Swapping residues in a nanobody against a pentapeptide repeat protein

The target is a bacterial pentapeptide repeat-containing protein.

Target sequence: MEKMRLDGANLQRANFSYAIMQLVNLKGADLMLANLEGAHMHAANLQEANLMLANMQKINLLDADLSGANLQGANLSGAILIKAKFDGATWTDGRICAPGSIGKCL

Starting nanobody, numbered sequentially along the chain: QVQLVESGGGLVQAGDSLRLSCAASGLTSDDWLMGWFRQAPGREREFVASIDWSGKETYGTDSVKGRFAISRDNAKNTMYLQMNSLKPEDTAVYYCAAVDQRLGPNGRLYWGQGTQVTVSS

Backbone model:
Amino acid sequence: MEKMRLDGANLQRANFSYAIMQLVNLKGADLMLANLEGAHMHAANLQEANLMLANMQKINLLDADLSGANLQGANLSGAILIKAKFDGATWTDGRICAPGSIGKCL
Amino acid sequence: QVQLVESGGGLVQAGDSLRLSCAASGLTSDDWLMGWFRQAPGREREFVASIDWSGKETYGTDSVKGRFAISRDNAKNTMYLQMNSLKPEDTAVYYCAAVDQRLGPNGRLYWGQGTQVTVSS
């Protein structure tokens, strides 16, 4: 799965728990209700992805790009968010992350 | 505006059945995915079951397979969760949720207020 091109893919409810997915291109992908617990997604492209209600516990998003992603209802407990970009994302509580949201939703 | 109202929770004994209802209003189309989530004390909210707008595609988490059935009646804008063979570990606040699937990443997630289910041994 590392470096795979999955942009725009329909991956609702897919099970990627603990998957090795560094550098994967998931721009615009539909990952609603997906299981991403513990997935290794260093530097993945998740721009504009639909992550509503996804299980993202313990996910590694180091340096990943989640600009414009929809994270409503997602579970980010234990996630590694260092250097992750969240500009324009919809956060787990429904708020919109401000420009410059690096590692956190401003 | 979208409003979701759960009902049907209560205190029951292990082995009993309950039927939860989620009455929806303000849905602007038929293309809404609806689902049930639950949150037990001290735990994260977890997925239970979902149903698409047609009522034909349903999904349920492994822990409830064979015991819980989700359905919907689009004429009444109501979703149901039939819960059979209840166990103490099913004790939780049950929430209904809805999202307009046509909007993809632009969709907004709506929640009900929750209904308490308590299963005593």

Every structure described here, and every effect of a sequence change, is computed rather than measured.

The first mutant swaps P to A at position 105, R to K at position 108 and L to F at position 109, all in the binder's CDR3 loop. The bottom line is poorer predicted binding. Neither version is placed reliably on the target, so contacts cannot explain the drop. The starting design remains the parent sequence, the best so far and the basis for the next mutant.

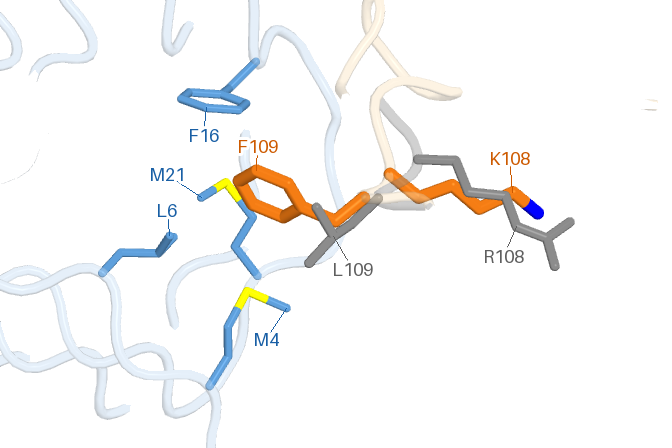
The swaps at binder positions 108 and 109 near target M4, L6, F16 and M21, with the old binder overlaid on the new pose, old side chains gray, new ones orange and target residues blue. Each close-up shows one of several predicted models, with close polar atoms joined by dashes; the description keeps to bonds found in a majority of the models.

For G to P at position 107, in CDR3, the model estimates diminished binding. Proline restricts a backbone that glycine leaves flexible, but with no dependable pose for either version, the cause is unclear. The swap is dropped.

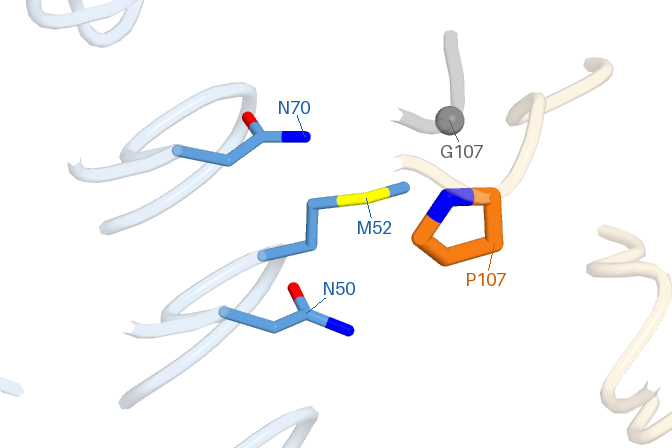
G to P at binder position 107, with target N50, M52 and N70.

With S to I at position 50, in CDR2, the mutant stands about level with the parent sequence in predicted binding. A branched hydrocarbon replaces a small hydroxyl side chain, and the binder's placement is still uncertain. Serine stays.

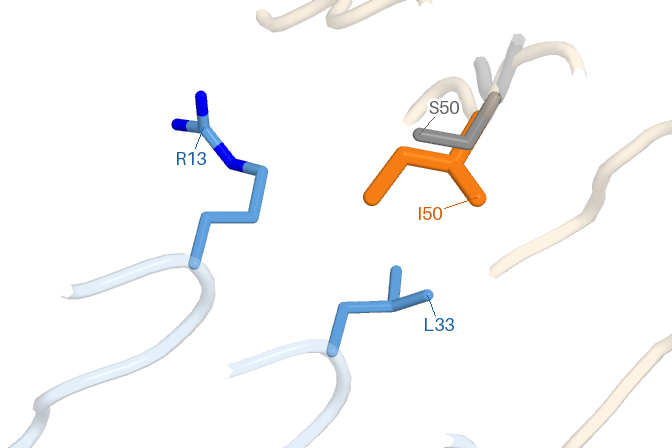
S to I at binder position 50, with target R13 and L33.

Once P to N at position 105 is made in CDR3, the binder is predicted to grip far more tightly than the parent sequence. A well-defined pose now appears. Binder N105 hydrogen bonds to the backbone of target E48 and G68, rests against E48, and bonds through its own backbone to target N70. Asparagine offers both a side-chain amide and a backbone NH, which proline lacks, and these may let the loop fasten onto the target's exposed backbone. This mutant becomes the parent sequence.

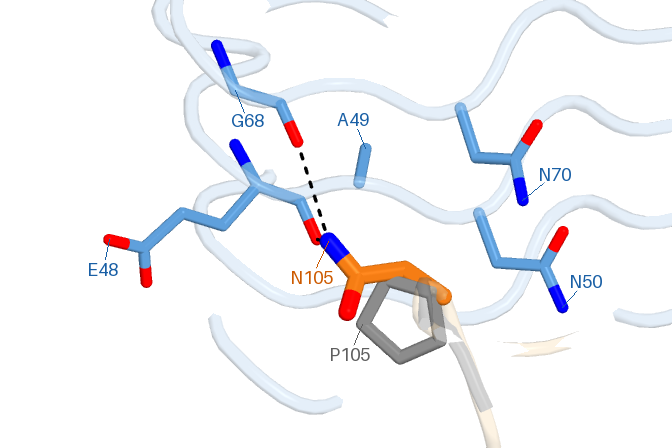
P to N at binder position 105, with target E48, G68 and N70.

If N to L at position 105 goes ahead, the parent sequence is expected to be the better binder. Leucine lies against target E48 and N70 and keeps the backbone bond to N70, but its side chain cannot bond to the backbone of E48 and G68. Binder Q101 also loses its hydrogen bond to target Q12. Since the two side chains are similar in size, polarity is the likely difference. N105 is retained.

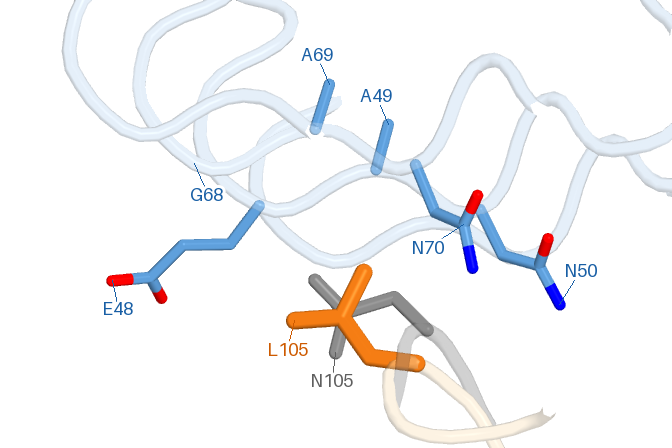
N to L at binder position 105, with target E48, G68 and N70.

The next mutant combines I to W at position 51, in CDR2, with V to M at position 99 and Q to Y at position 101, in CDR3. The upshot is much poorer predicted binding. In the parent sequence, I51 grazes target R13, V99 sits against target M32 and M52, and Q101 bonds to target Q12 while touching M32. The mutant has no reliable pose and is discarded. All three replacements are larger, so crowding is plausible, though no single swap can be blamed.

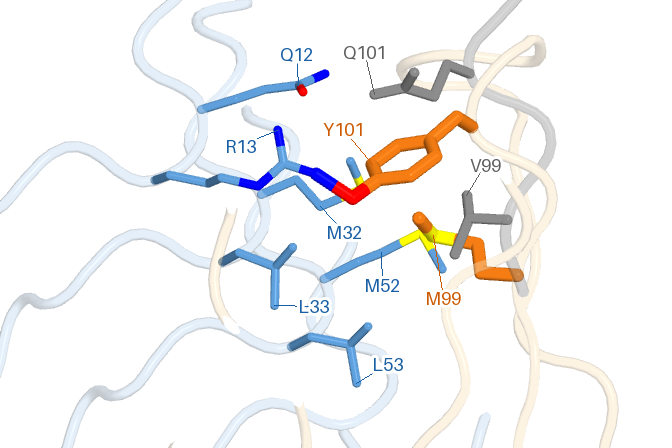
The swaps at binder positions 99 and 101, with target Q12, M32 and M52.

The model estimates that Y to V at position 59, in CDR2, weakens binding. The tyrosine lies against target R13, whereas valine makes no lasting contact, and the hydrogen bond from binder S50 to R13 disappears too. An aromatic ring offers arginine a broad surface and may help hold it in place for other partners. Y59 stays.

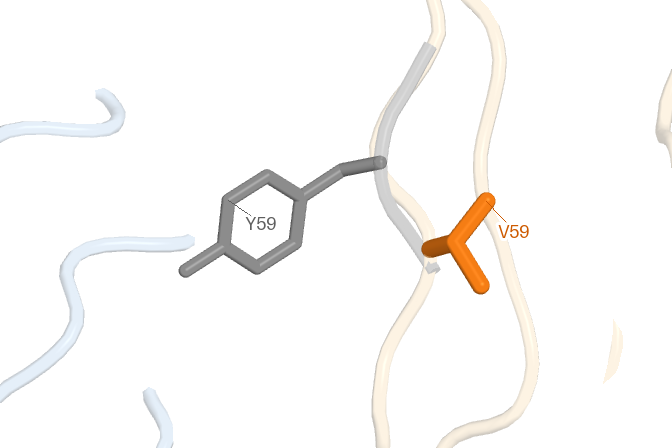
Y to V at binder position 59, with the old binder overlaid on the new pose and no target residue near enough to draw.

Set against the parent sequence, S to D at position 50 comes out ahead in predicted binding. Serine's hydrogen bond to target R13 becomes a salt bridge. Aspartate can still accept hydrogen bonds and adds a negative charge opposite the positive arginine, which probably accounts for the gain. D50 is carried forward.

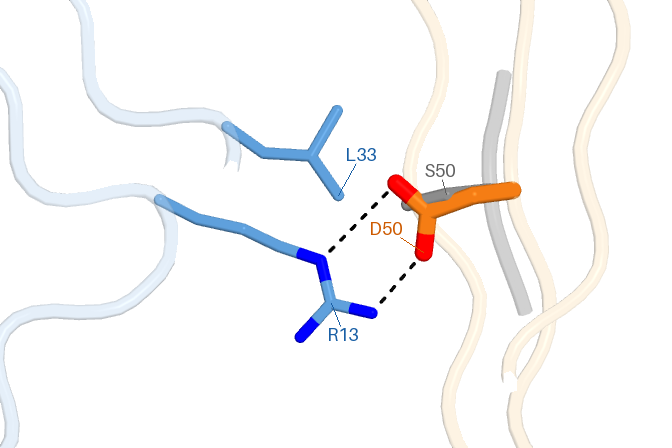
S to D at binder position 50, with target R13 and L33.

Once D to N at position 50, V to I at position 99 and N to W at position 105 are made, the predicted grip is far looser. No trustworthy pose remains. Neutral asparagine cannot form the salt bridge to target R13, isoleucine adds bulk where valine meets target M32 and M52, and tryptophan replaces the amide that bonds to the backbone of target E48, G68 and N70. Any of these could contribute, and none is kept.

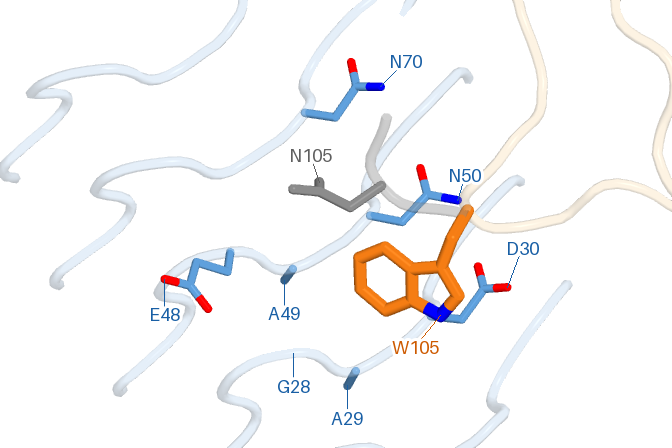
N to W at binder position 105, with target D30, E48, N50 and N70.

If D to N at position 100, Q to R at position 101 and L to P at position 109 go ahead in CDR3, the mutant is expected to bind better than the parent sequence. Binder N100 brushes target M32, where aspartate has no stable contact. R101 bonds to target Q12 through both side chain and backbone, although it gives up glutamine's packing on M32 and brings a positive charge near target R13. P109 keeps leucine's contact with target L53 and Q72 but loses the backbone bond to Q72.

Elsewhere, binder L33 now meets target R13, V99 reaches target L53 and the G104 backbone bonds to target N50, while N105 no longer rests against target E48. The gain may come from this broader settling of the interface, and it cannot be assigned to one swap. All three enter the parent sequence.

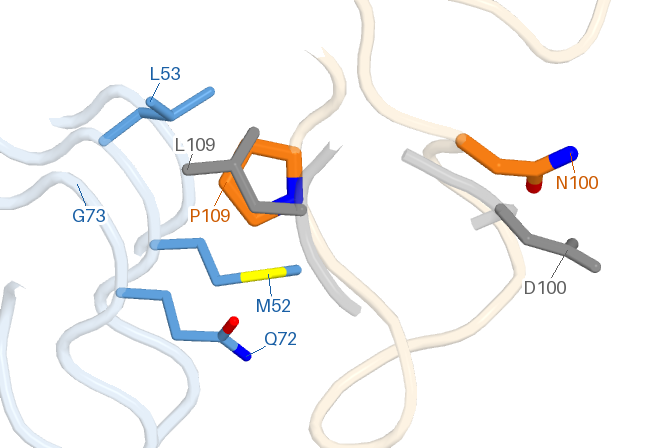
The swaps at binder positions 100 and 109, with target M52, L53, Q72 and G73.

For K to P at position 56, in CDR2, together with N to R at position 105 and P to L at position 109, the bottom line is weaker predicted binding. Position 56 loses its backbone bond to target R13. R105 lies against target E48 and N50 without asparagine's bonds to the backbone of target G68 and N70, while L109 regains the backbone bond to target Q72. Other contacts are traded: binder R45 and R101 pick up target G73 and M32, respectively, but binder L33 leaves R13, V99 leaves target L53, and R101 loses its backbone bond to target Q12. The losses seem to outweigh the gains, and the parent sequence stands.

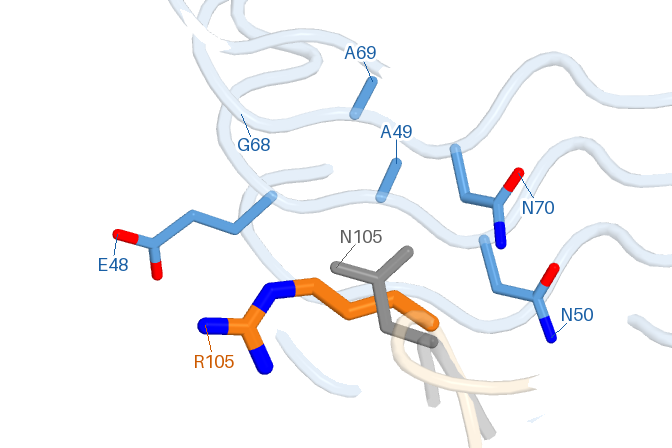
N to R at binder position 105, with target E48, N50, G68 and N70.

The model estimates that G to R at position 104, in CDR3, reduces binding. Arginine keeps the backbone bond to target N50, adds hydrogen bonds to the backbone of target G8 and G28, and leans on target D30. These contacts do not explain the decline. The loop may need glycine's freedom, or immobilizing a long side chain may cost more than it returns. G104 stays.

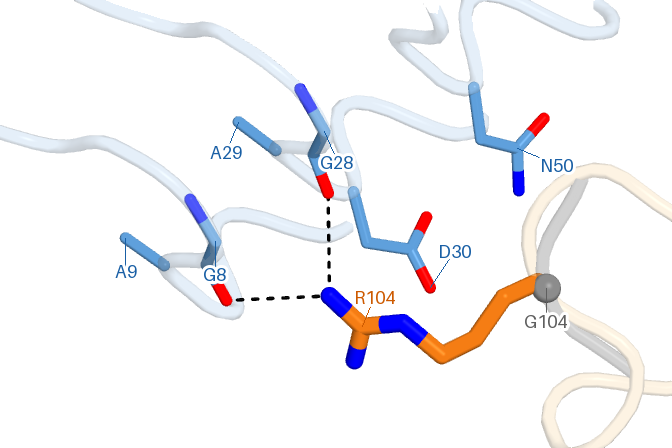
G to R at binder position 104, with target G8, G28, D30 and N50.

With D to S at position 50, N to D at position 100 and N to P at position 105, the mutant stands far below the parent sequence in predicted binding. Restoring these starting residues removes the charge that pairs with target R13 and the amide that bonds to the backbone of target G68 and N70, and alters a residue that only skims target M32. The pose becomes uncertain. This agrees with the earlier single swaps at positions 50 and 105, and the set is rejected.

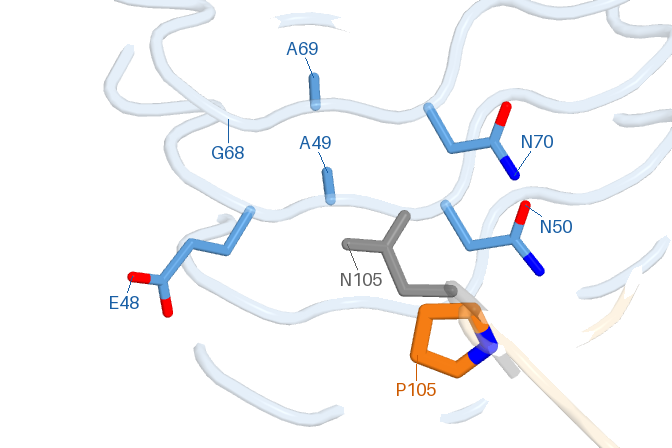
N to P at binder position 105, with target E48, G68 and N70.

Once R to G at position 101, G to T at position 107 and R to P at position 108 are made, the binder is expected to hold the target much more loosely. In the parent sequence, R101 bonds to target Q12, the G107 backbone bonds to target N70 and Q72, and R108 lightly touches target M52 and Q72. The mutant cannot be placed with confidence. Each swap changes backbone flexibility, so together they may reshape CDR3. None is carried forward.

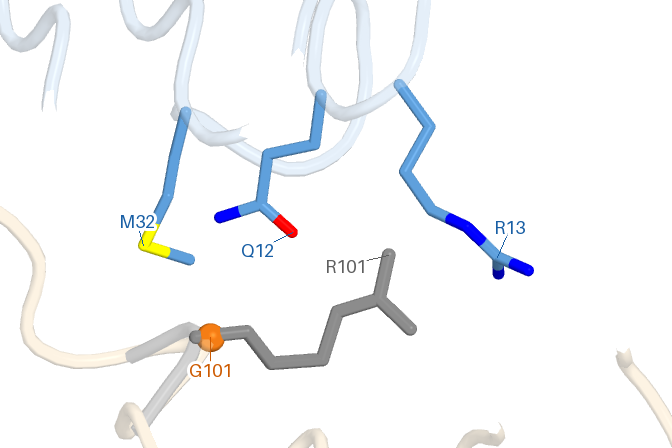
R to G at binder position 101, with target Q12, R13 and M32.

If K to E at position 56 and E to P at position 57 go ahead in CDR2, along with N to R at position 106 in CDR3, the parent sequence is predicted to be outperformed. Their own contacts hardly change: position 56 keeps its backbone bond to target R13, position 57 still grazes it, and position 106 has no consistent partner. Nearby, binder T58 gains a hydrogen bond to R13, and the N105 side chain exchanges the backbone of target N70 for that of A49. Removing lysine's positive charge near R13 or stiffening CDR2 might help, but the effects are not separated. This mutant becomes the parent sequence.

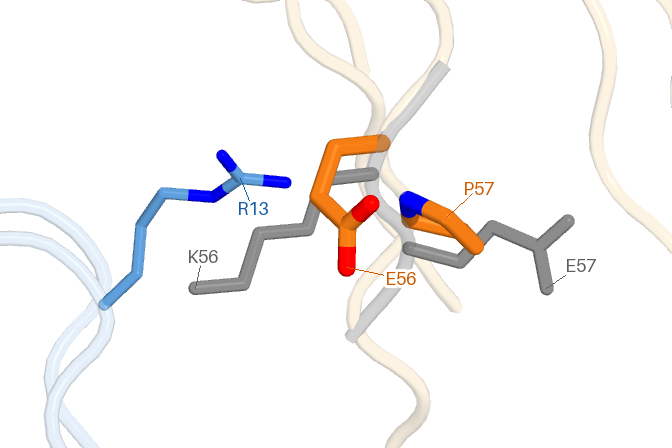
The swaps at binder positions 56 and 57, with target R13.

The bottom line on N to R at position 105, now alone, is essentially unchanged predicted binding. Asparagine bonds to the backbone of target E48, A49 and G68. Arginine keeps the E48 bond and its own backbone bond to target N70, and adds packing against target E48 and N50. Binder E44 loses contact with target S77, and G107 loses its bond to target Q72. Unlike leucine, arginine can still donate side-chain hydrogen bonds, which together with the packing may offset the losses. N105 stays.

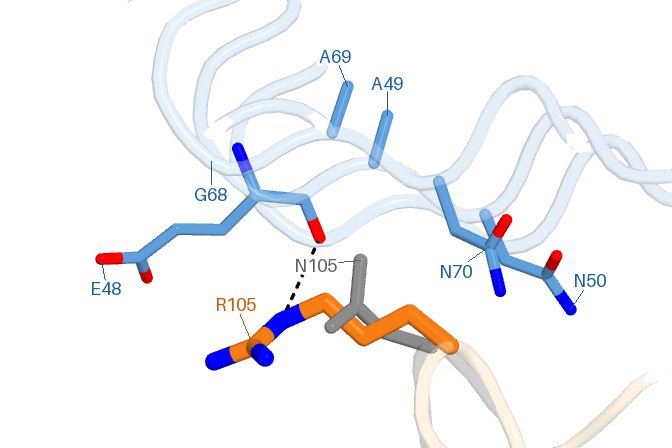
N to R at binder position 105, with target E48, A49, N50 and N70.

For G to Y at position 107, the model estimates sharply diminished binding. Glycine's backbone bonds to target N70 and Q72 give way to glancing contacts with target M52 and N70. Binder G104 also loses its bond to target N50, N105 its bond to target A49, and E44 its contact with target S77. A bulky ring probably prevents the loop from lying close to the target. The swap is dropped.

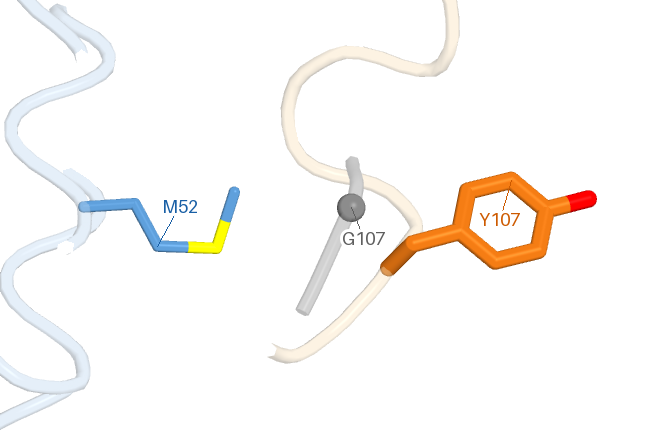
G to Y at binder position 107, with target M52.

The best design overall carries D50, E56, P57, N100, R101, N105, R106 and P109. It has a confidently modelled interface and is predicted to bind far better than the starting nanobody.

Final sequence: QVQLVESGGGLVQAGDSLRLSCAASGLTSDDWLMGWFRQAPGREREFVADIDWSGEPTYGTDSVKGRFAISRDNAKNTMYLQMNSLKPEDTAVYYCAAVNRRLGNRGRPYWGQGTQVTVSS

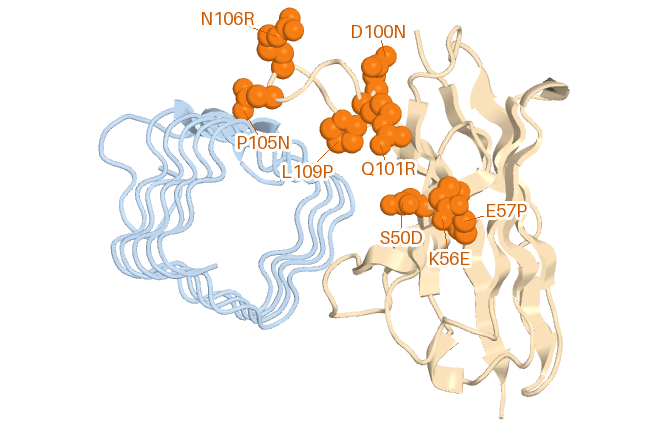
The final complex, with the target pale blue, the binder pale orange and side chains that differ from the start as orange spheres.

Against this target, the predictions favor a CDR3 that lies close to the target's loops and hydrogen bonds along them. Binder position 105 does best with a side chain that can donate hydrogen bonds to the target backbone around E48. Asparagine gives the largest gain, arginine roughly matches it, leucine falls short and proline is much worse. Glycine is favored at positions 104 and 107, whose backbones reach target N50, N70 and Q72.

Around target R13, the predictions favor negative charge and supporting contacts. Binder D50 and D52 form salt bridges, T58 and the E56 backbone add hydrogen bonds, and tyrosine is preferred to valine at position 59. The target's hydrophobic patch of M32, L33, M52 and L53 is covered by nonpolar binder residues: L33, V99 and P109 from the loops, and F37, F47 and W111 from the framework. At its edge, binder R101 supplies hydrogen bonds to target Q12.

The predictions argue against removing the charge at position 50, placing a nonpolar residue at position 105, or adding bulk at the two CDR3 glycines, even when a larger side chain makes new contacts.